Designing a nanobody against an ArsR family transcriptional regulator

A phenylalanine projects from one helix of the target, an ArsR family transcriptional regulator. The site around it also includes charged helical residues, a short strand and an adjoining loop. Every structure here is computed, and every statement about binding is drawn from those models, with nothing measured.

Target sequence: MVFRKLKSEAEIAIRHLKVLKAVMEKQPIGIFKLSDLLDMPKHRVRYSLRVLEQSGIIVPTQYGAMIRDEGYDKIEEMKKDVNELKDMIQNIEEILNEL

Starting nanobody: QVQLVESGGGLAKPGGSLRLSCVATGTILSIIDVGWYRQAPGKDRELVAEILGGDGPDYADSVKGRFTISRDDAKNAVYLQMSDLKSEDTAVYYCNIRIGQRVGGGETYPDYWGQGTRVTVSS

Numbering runs sequentially along each chain, without an antibody scheme. Mutations are always in the binder, and each variant is built on and compared with the working design, the best so far.

What does I31→N/G53→T do to the starting design? Binder I31, in CDR1, grazes target Q62, while G53, in CDR2, lies lightly against the target's T61–G64 loop. The variant scores far below the start and has no reliable pose. Threonine may crowd that loop, or the isoleucine may help shape CDR1.

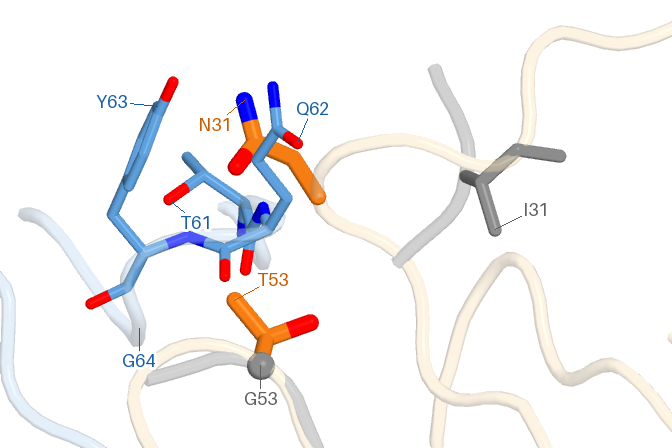
G53→T and I31→N laid onto the earlier pose, with old side chains gray, new ones orange and target T61–G64 blue. These views use one predicted model apiece and draw its polar contacts as dashes; the discussion ignores those that don't recur across predictions.

How does L52→T/G54→P fare? In CDR2, L52 rests on target I31 and F32, and the G54 backbone hydrogen-bonds to target K33 and Q62. The pair is predicted to destabilize the complex, and the binder's placement becomes uncertain. Threonine offers less hydrophobic surface, and proline restricts the backbone and lacks an amide hydrogen, so either could be responsible.

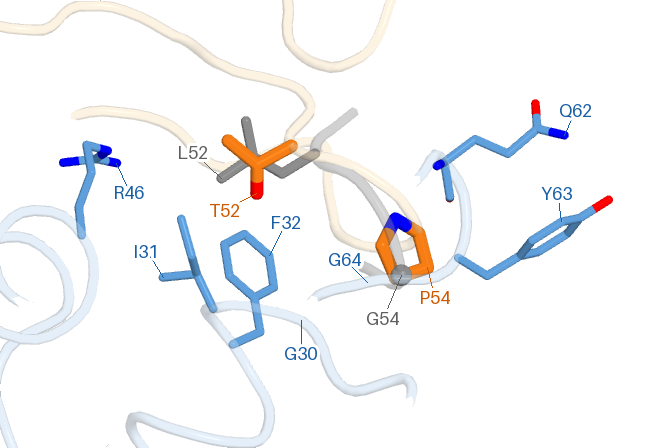
G54→P and L52→T beside target G30–F32, R46 and Q62–G64.

What about G53→S/R98→F? Binder G53 skims the target loop, while R98, in CDR3, forms a salt bridge with target E53 and leans on target P60. Predicted affinity decreases sharply, and no dependable pose emerges. Phenylalanine cannot keep the salt bridge, a plausible cost, though the serine may contribute.

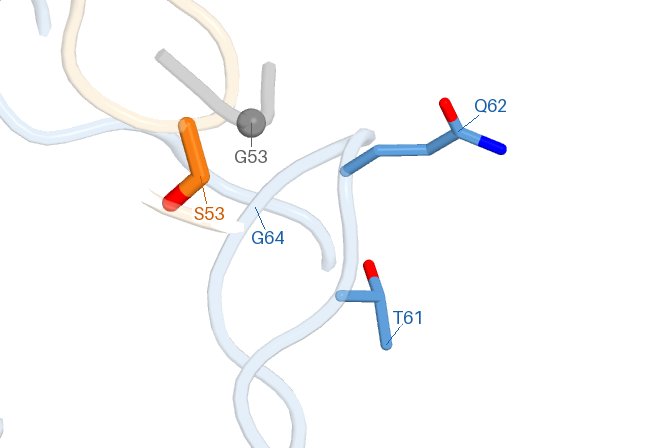
G53→S beside target T61, Q62 and G64.

What follows from S30→Y/G53→A, given that S30 in CDR1 has no lasting contact and G53 only glancing ones? The predicted effect is positive, and this becomes the working design. Binder Y30 hydrogen-bonds to the backbone of target P60 and lies against target T61 and Q62. Binder A53 also meets that glutamine, although G54 loses its backbone bond to it. The added packing probably outweighs the loss.

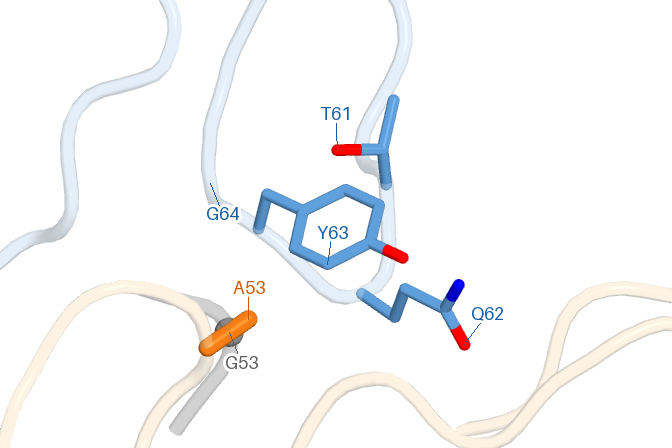
G53→A beside target T61–G64.

What happens with Y30→A/D33→E, which replaces the tyrosine lying on target P60–Q62 and lengthens a CDR1 aspartate that has no steady partner? The variant is expected to be a weaker binder. Binder E33 gains a salt bridge with target R46, but A30 loses hold of the target. Two hydrogen bonds to target K33 also disappear, as does a bridge from binder E50 to target K42. One new charge pair apparently cannot repay these losses.

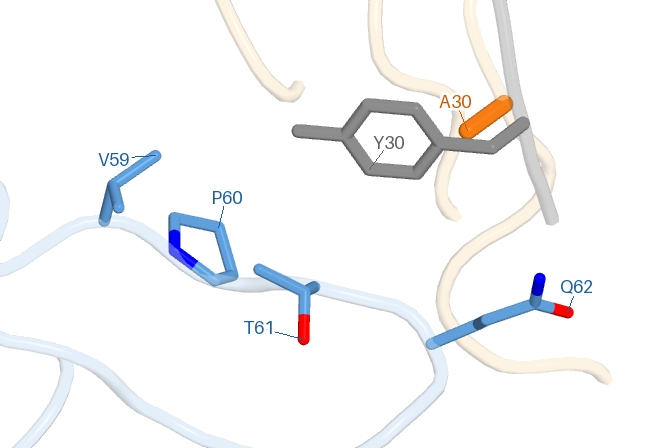
Y30→A beside target V59–Q62.

How does the complex respond to A53→V/D111→W? Binder A53 sits against target Q62, and D111, in CDR3, pairs with target R50. The predicted effect is strongly negative, leaving no trustworthy pose. Branched valine may be too bulky beside the loop, as threonine may have been, but tryptophan also adds bulk and removes a salt bridge.

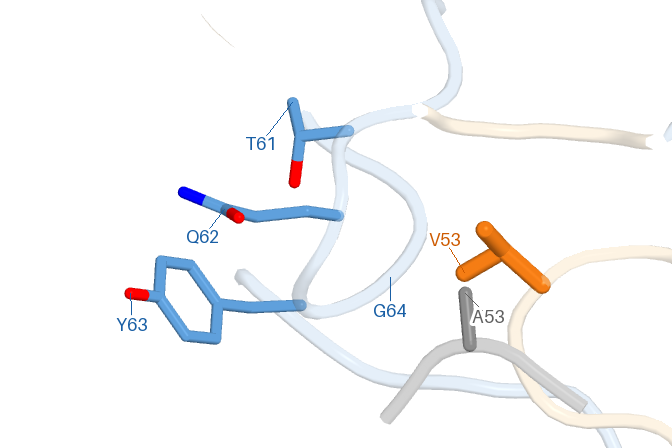
A53→V beside target T61–G64.

What comes of L29→S/A53→G? Binder L29, in CDR1, makes no regular target contact, while A53 presses on target Q62. The variant scores below the working design. Binder S29 stays unengaged and G53 only brushes the loop, although G54 regains its bond to target Q62 and D55 forms a salt bridge with target K33. This fits a preference for alanine at 53, though losing the leucine could also unsettle CDR1.

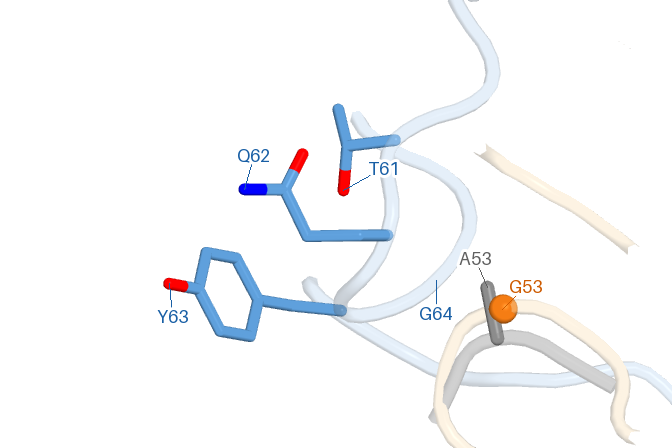
A53→G beside target T61–G64.

What if two acids are replaced, in D58→H/D111→Y? In CDR2, D58 touches target F32 and bridges to target K42, while binder D111 bridges to target R50. Predicted affinity increases, and both mutations are carried forward. Binder H58 stays on target F32, and Y111 just reaches target R46. Both bridges are gone, along with the one from binder E50 to target K42. Histidine may suit the aromatic neighbour better, and exposed salt bridges often contribute little.

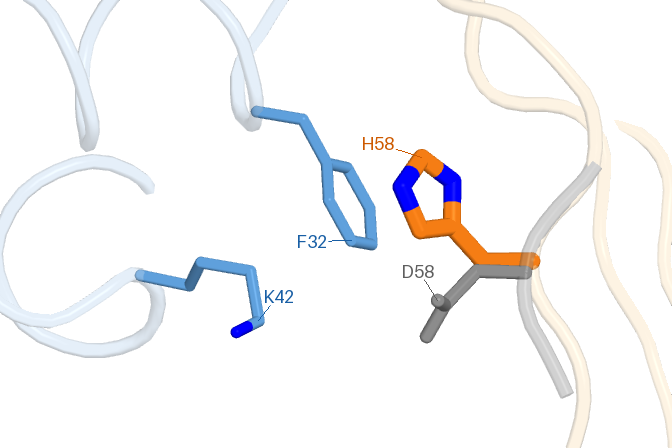
D58→H beside target F32 and K42.

Where does I31→N/H58→F lead, with binder I31 skimming target Q62 and H58 resting on target F32? It is predicted to destabilize the complex severely, and the binder cannot be placed with confidence. Both variants containing N31 have fared badly, suggesting a structural role for the isoleucine, though neither isolates it.

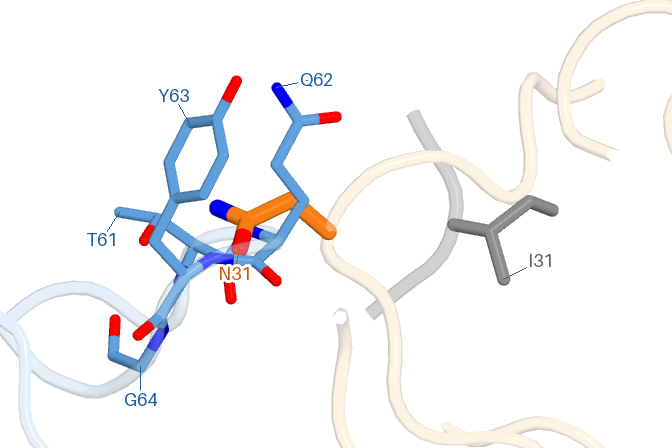
I31→N laid onto the earlier pose, beside target T61–G64.

What is the effect of G54→S/Y109→F? The binder's G54 backbone bonds to target K33, and Y109, in CDR3, covers target V59 and P60. The variant scores far below the working design. Binder F109 keeps that packing, and S54 bonds to the backbone of target Q62 and Y63, while A53 loses its contact with target Q62. Serine may distort the CDR2 turn, or the tyrosine hydroxyl may matter, but the contacts do not explain so large a drop.

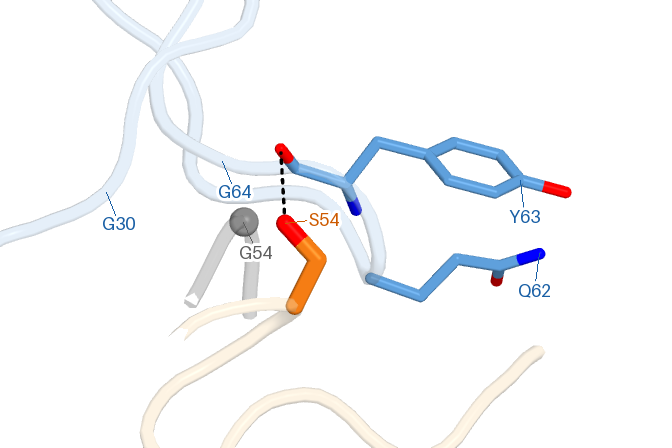
G54→S beside target G30 and Q62–G64.

Does G100→A/Y111→S make a difference? Both lie in CDR3, where G100 has no steady target partner and Y111 only grazes target R46. The pair is predicted to stabilize the complex and joins the working design. Neither new residue holds a contact, and packing is lost between binder I32 and target T61 and between binder R98 and target P60. The contacts leave the gain unexplained; a change in CDR3 shape is one possibility.

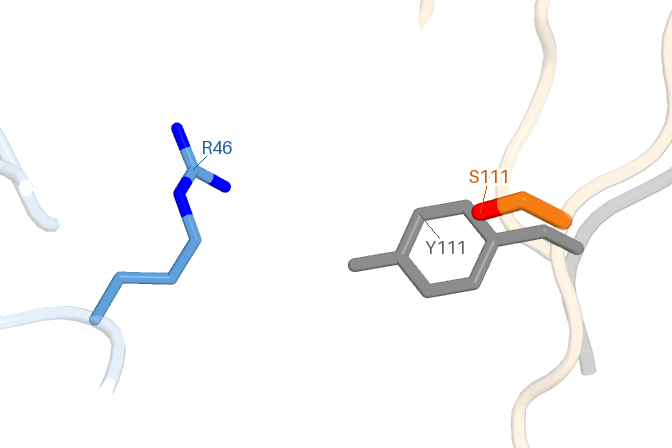
Y111→S beside target R46.

How does I32→W/G54→S compare? In CDR1, I32 lies against target P60, while binder G54 now only skirts target G30, K33 and Q62–G64. A much weaker binder is expected, with no reliable pose. Tryptophan may not fit beside the proline, and S54 again accompanies a steep decline.

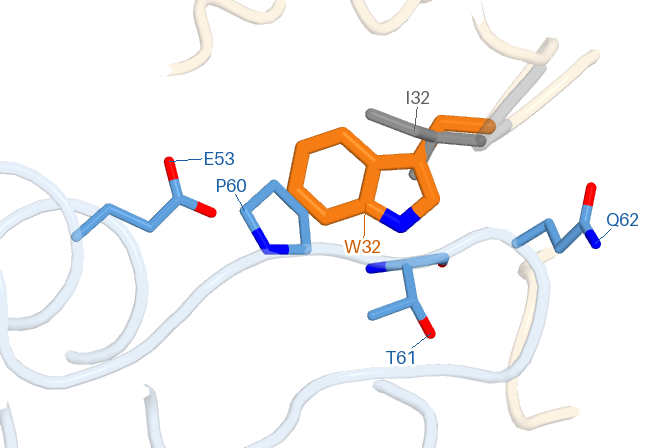
I32→W laid onto the earlier pose, beside target E53 and P60–Q62.

What does I31→Y/Y109→N bring, when binder I31 scarcely meets target Q62 and Y109 rests on target V59 and P60? Predicted affinity decreases steeply, and the pose is unresolved. Small, polar asparagine is probably a poor cover for that hydrophobic strand, and tyrosine at 31 may disturb CDR1.

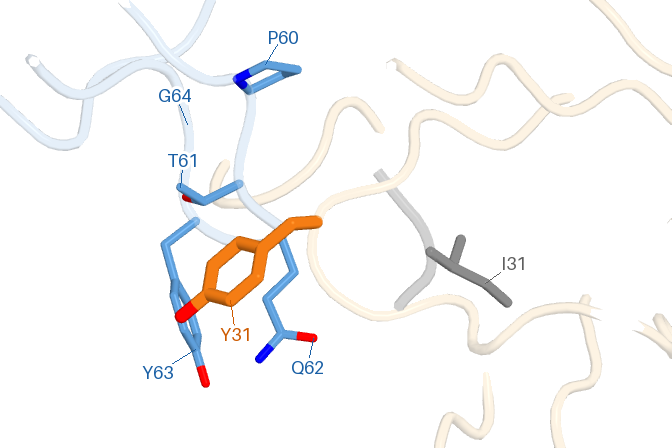
I31→Y laid onto the earlier pose, beside target P60–G64.

What about E50→V/H58→F, which changes two CDR2 residues that both contact target F32? The predicted effect is negative. Binder F58 stays against the ring but V50 hardly reaches it, while G54 gains a backbone bond with target Y63. Valine may be too short, although a cost from F58 cannot be excluded.

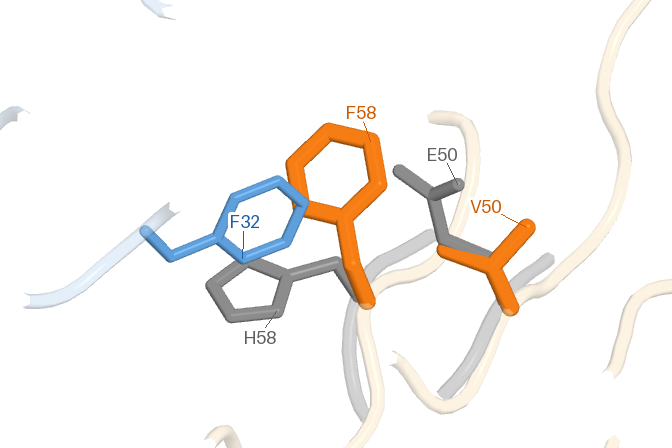
H58→F and E50→V beside target F32.

How does I32→S/L52→W turn out? Binder I32 contacts target P60, and binder L52 contacts target I31 and F32. The variant scores far below the working design, without a dependable pose. Serine likely gives up hydrophobic contact on one patch, while tryptophan may overfill the other.

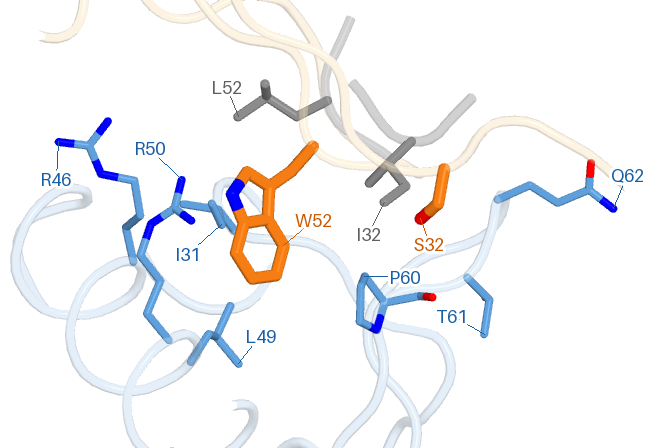
L52→W and I32→S beside target I31, R46, L49, R50 and P60–Q62.

What do two phenylalanines do in Y30→F/L52→F? Binder Y30 bonds to the target P60 backbone and covers target T61 and Q62, while L52 sits on target I31 and F32. Predicted affinity decreases. Binder F30 keeps the packing but lacks the hydrogen bond, and F52 adds contacts with target K42 and R46. The missing hydroxyl is a plausible cause, as is crowding at 52.

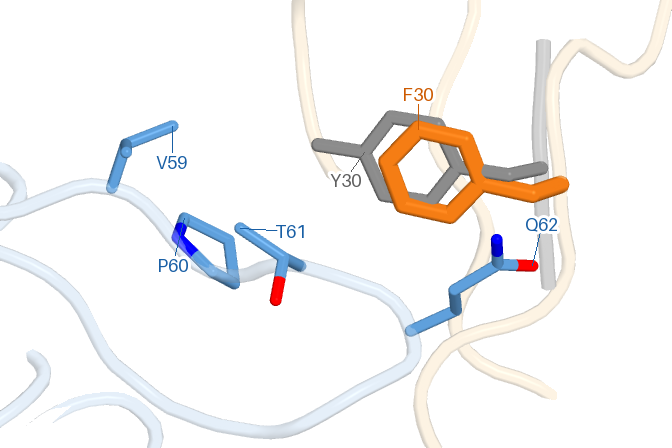
Y30→F beside target V59–Q62.

What results from I32→V/R98→K, where binder I32 touches target P60 and R98 pairs with target E53? The variant is expected to be a far weaker binder. Binder V32 and K98 keep those same partners, so the contacts do not account for it. Valine's smaller surface or the loss of arginine's flat, multiply bonding tip might matter.

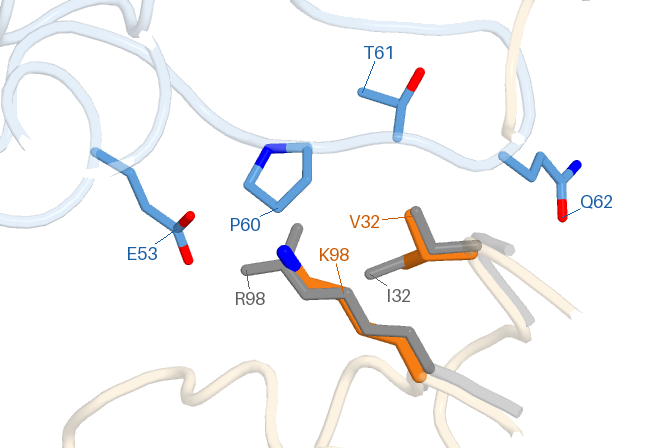
R98→K and I32→V beside target E53 and P60–Q62.

What happens with D55→E/Y109→N? In CDR2, D55 nestles against target G30 and F32 and hydrogen-bonds to the backbone of target I31, F32 and K33, while binder Y109 covers target V59 and P60. The pair is predicted to destabilize the complex greatly, and no pose is secure. Aspartate appears to cap the start of the target helix, which longer glutamate may do poorly, but N109 also appeared in an earlier large decline.

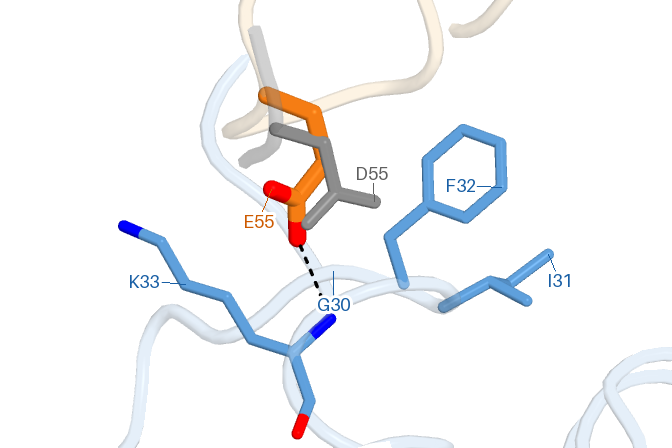
D55→E beside target G30–K33.

The best design carries S30→Y/G53→A/D58→H/G100→A/D111→S. It scores far above the start, and its interface is modelled with confidence.

Final nanobody: QVQLVESGGGLAKPGGSLRLSCVATGTILYIIDVGWYRQAPGKDRELVAEILAGDGPHYADSVKGRFTISRDDAKNAVYLQMSDLKSEDTAVYYCNIRIAQRVGGGETYPSYWGQGTRVTVSS

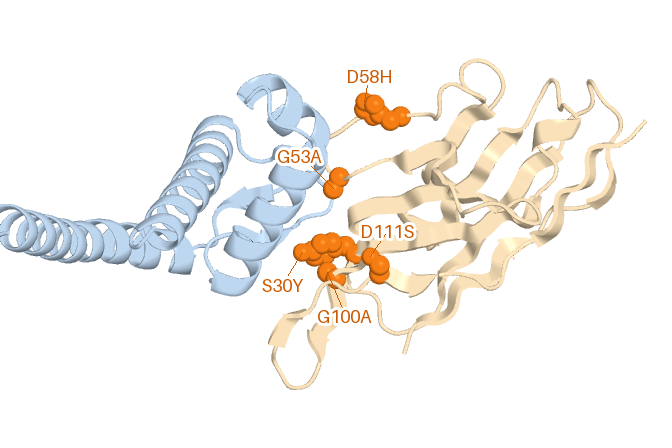
The whole final complex, with the target pale blue, the binder pale orange and side chains that differ from the start as orange spheres.

The predictions favor a binder that holds two patches, although paired mutations make each single-position preference an inference. At the target's I31–K33 helix, they favor aspartate at binder 55 to bond with the backbone, and E50, L52 and H58 gathered around target F32. Along target V59–Q62, they favor tyrosine at binder 30 for both ring and hydroxyl, isoleucine at 32, alanine at 53 and tyrosine at 109, with arginine at 98 reaching target E53.

They also favor keeping binder I31 and G54 despite their light contacts, while salt bridges to target K42 and R50 appear dispensable. The changes to avoid, by these predictions, are side chains larger than alanine at binder 53, aromatic bulk at 52, resizing 32, and removing the ring at 30 or 109. Even conservative swaps that preserve the same contacts can lower predicted affinity sharply.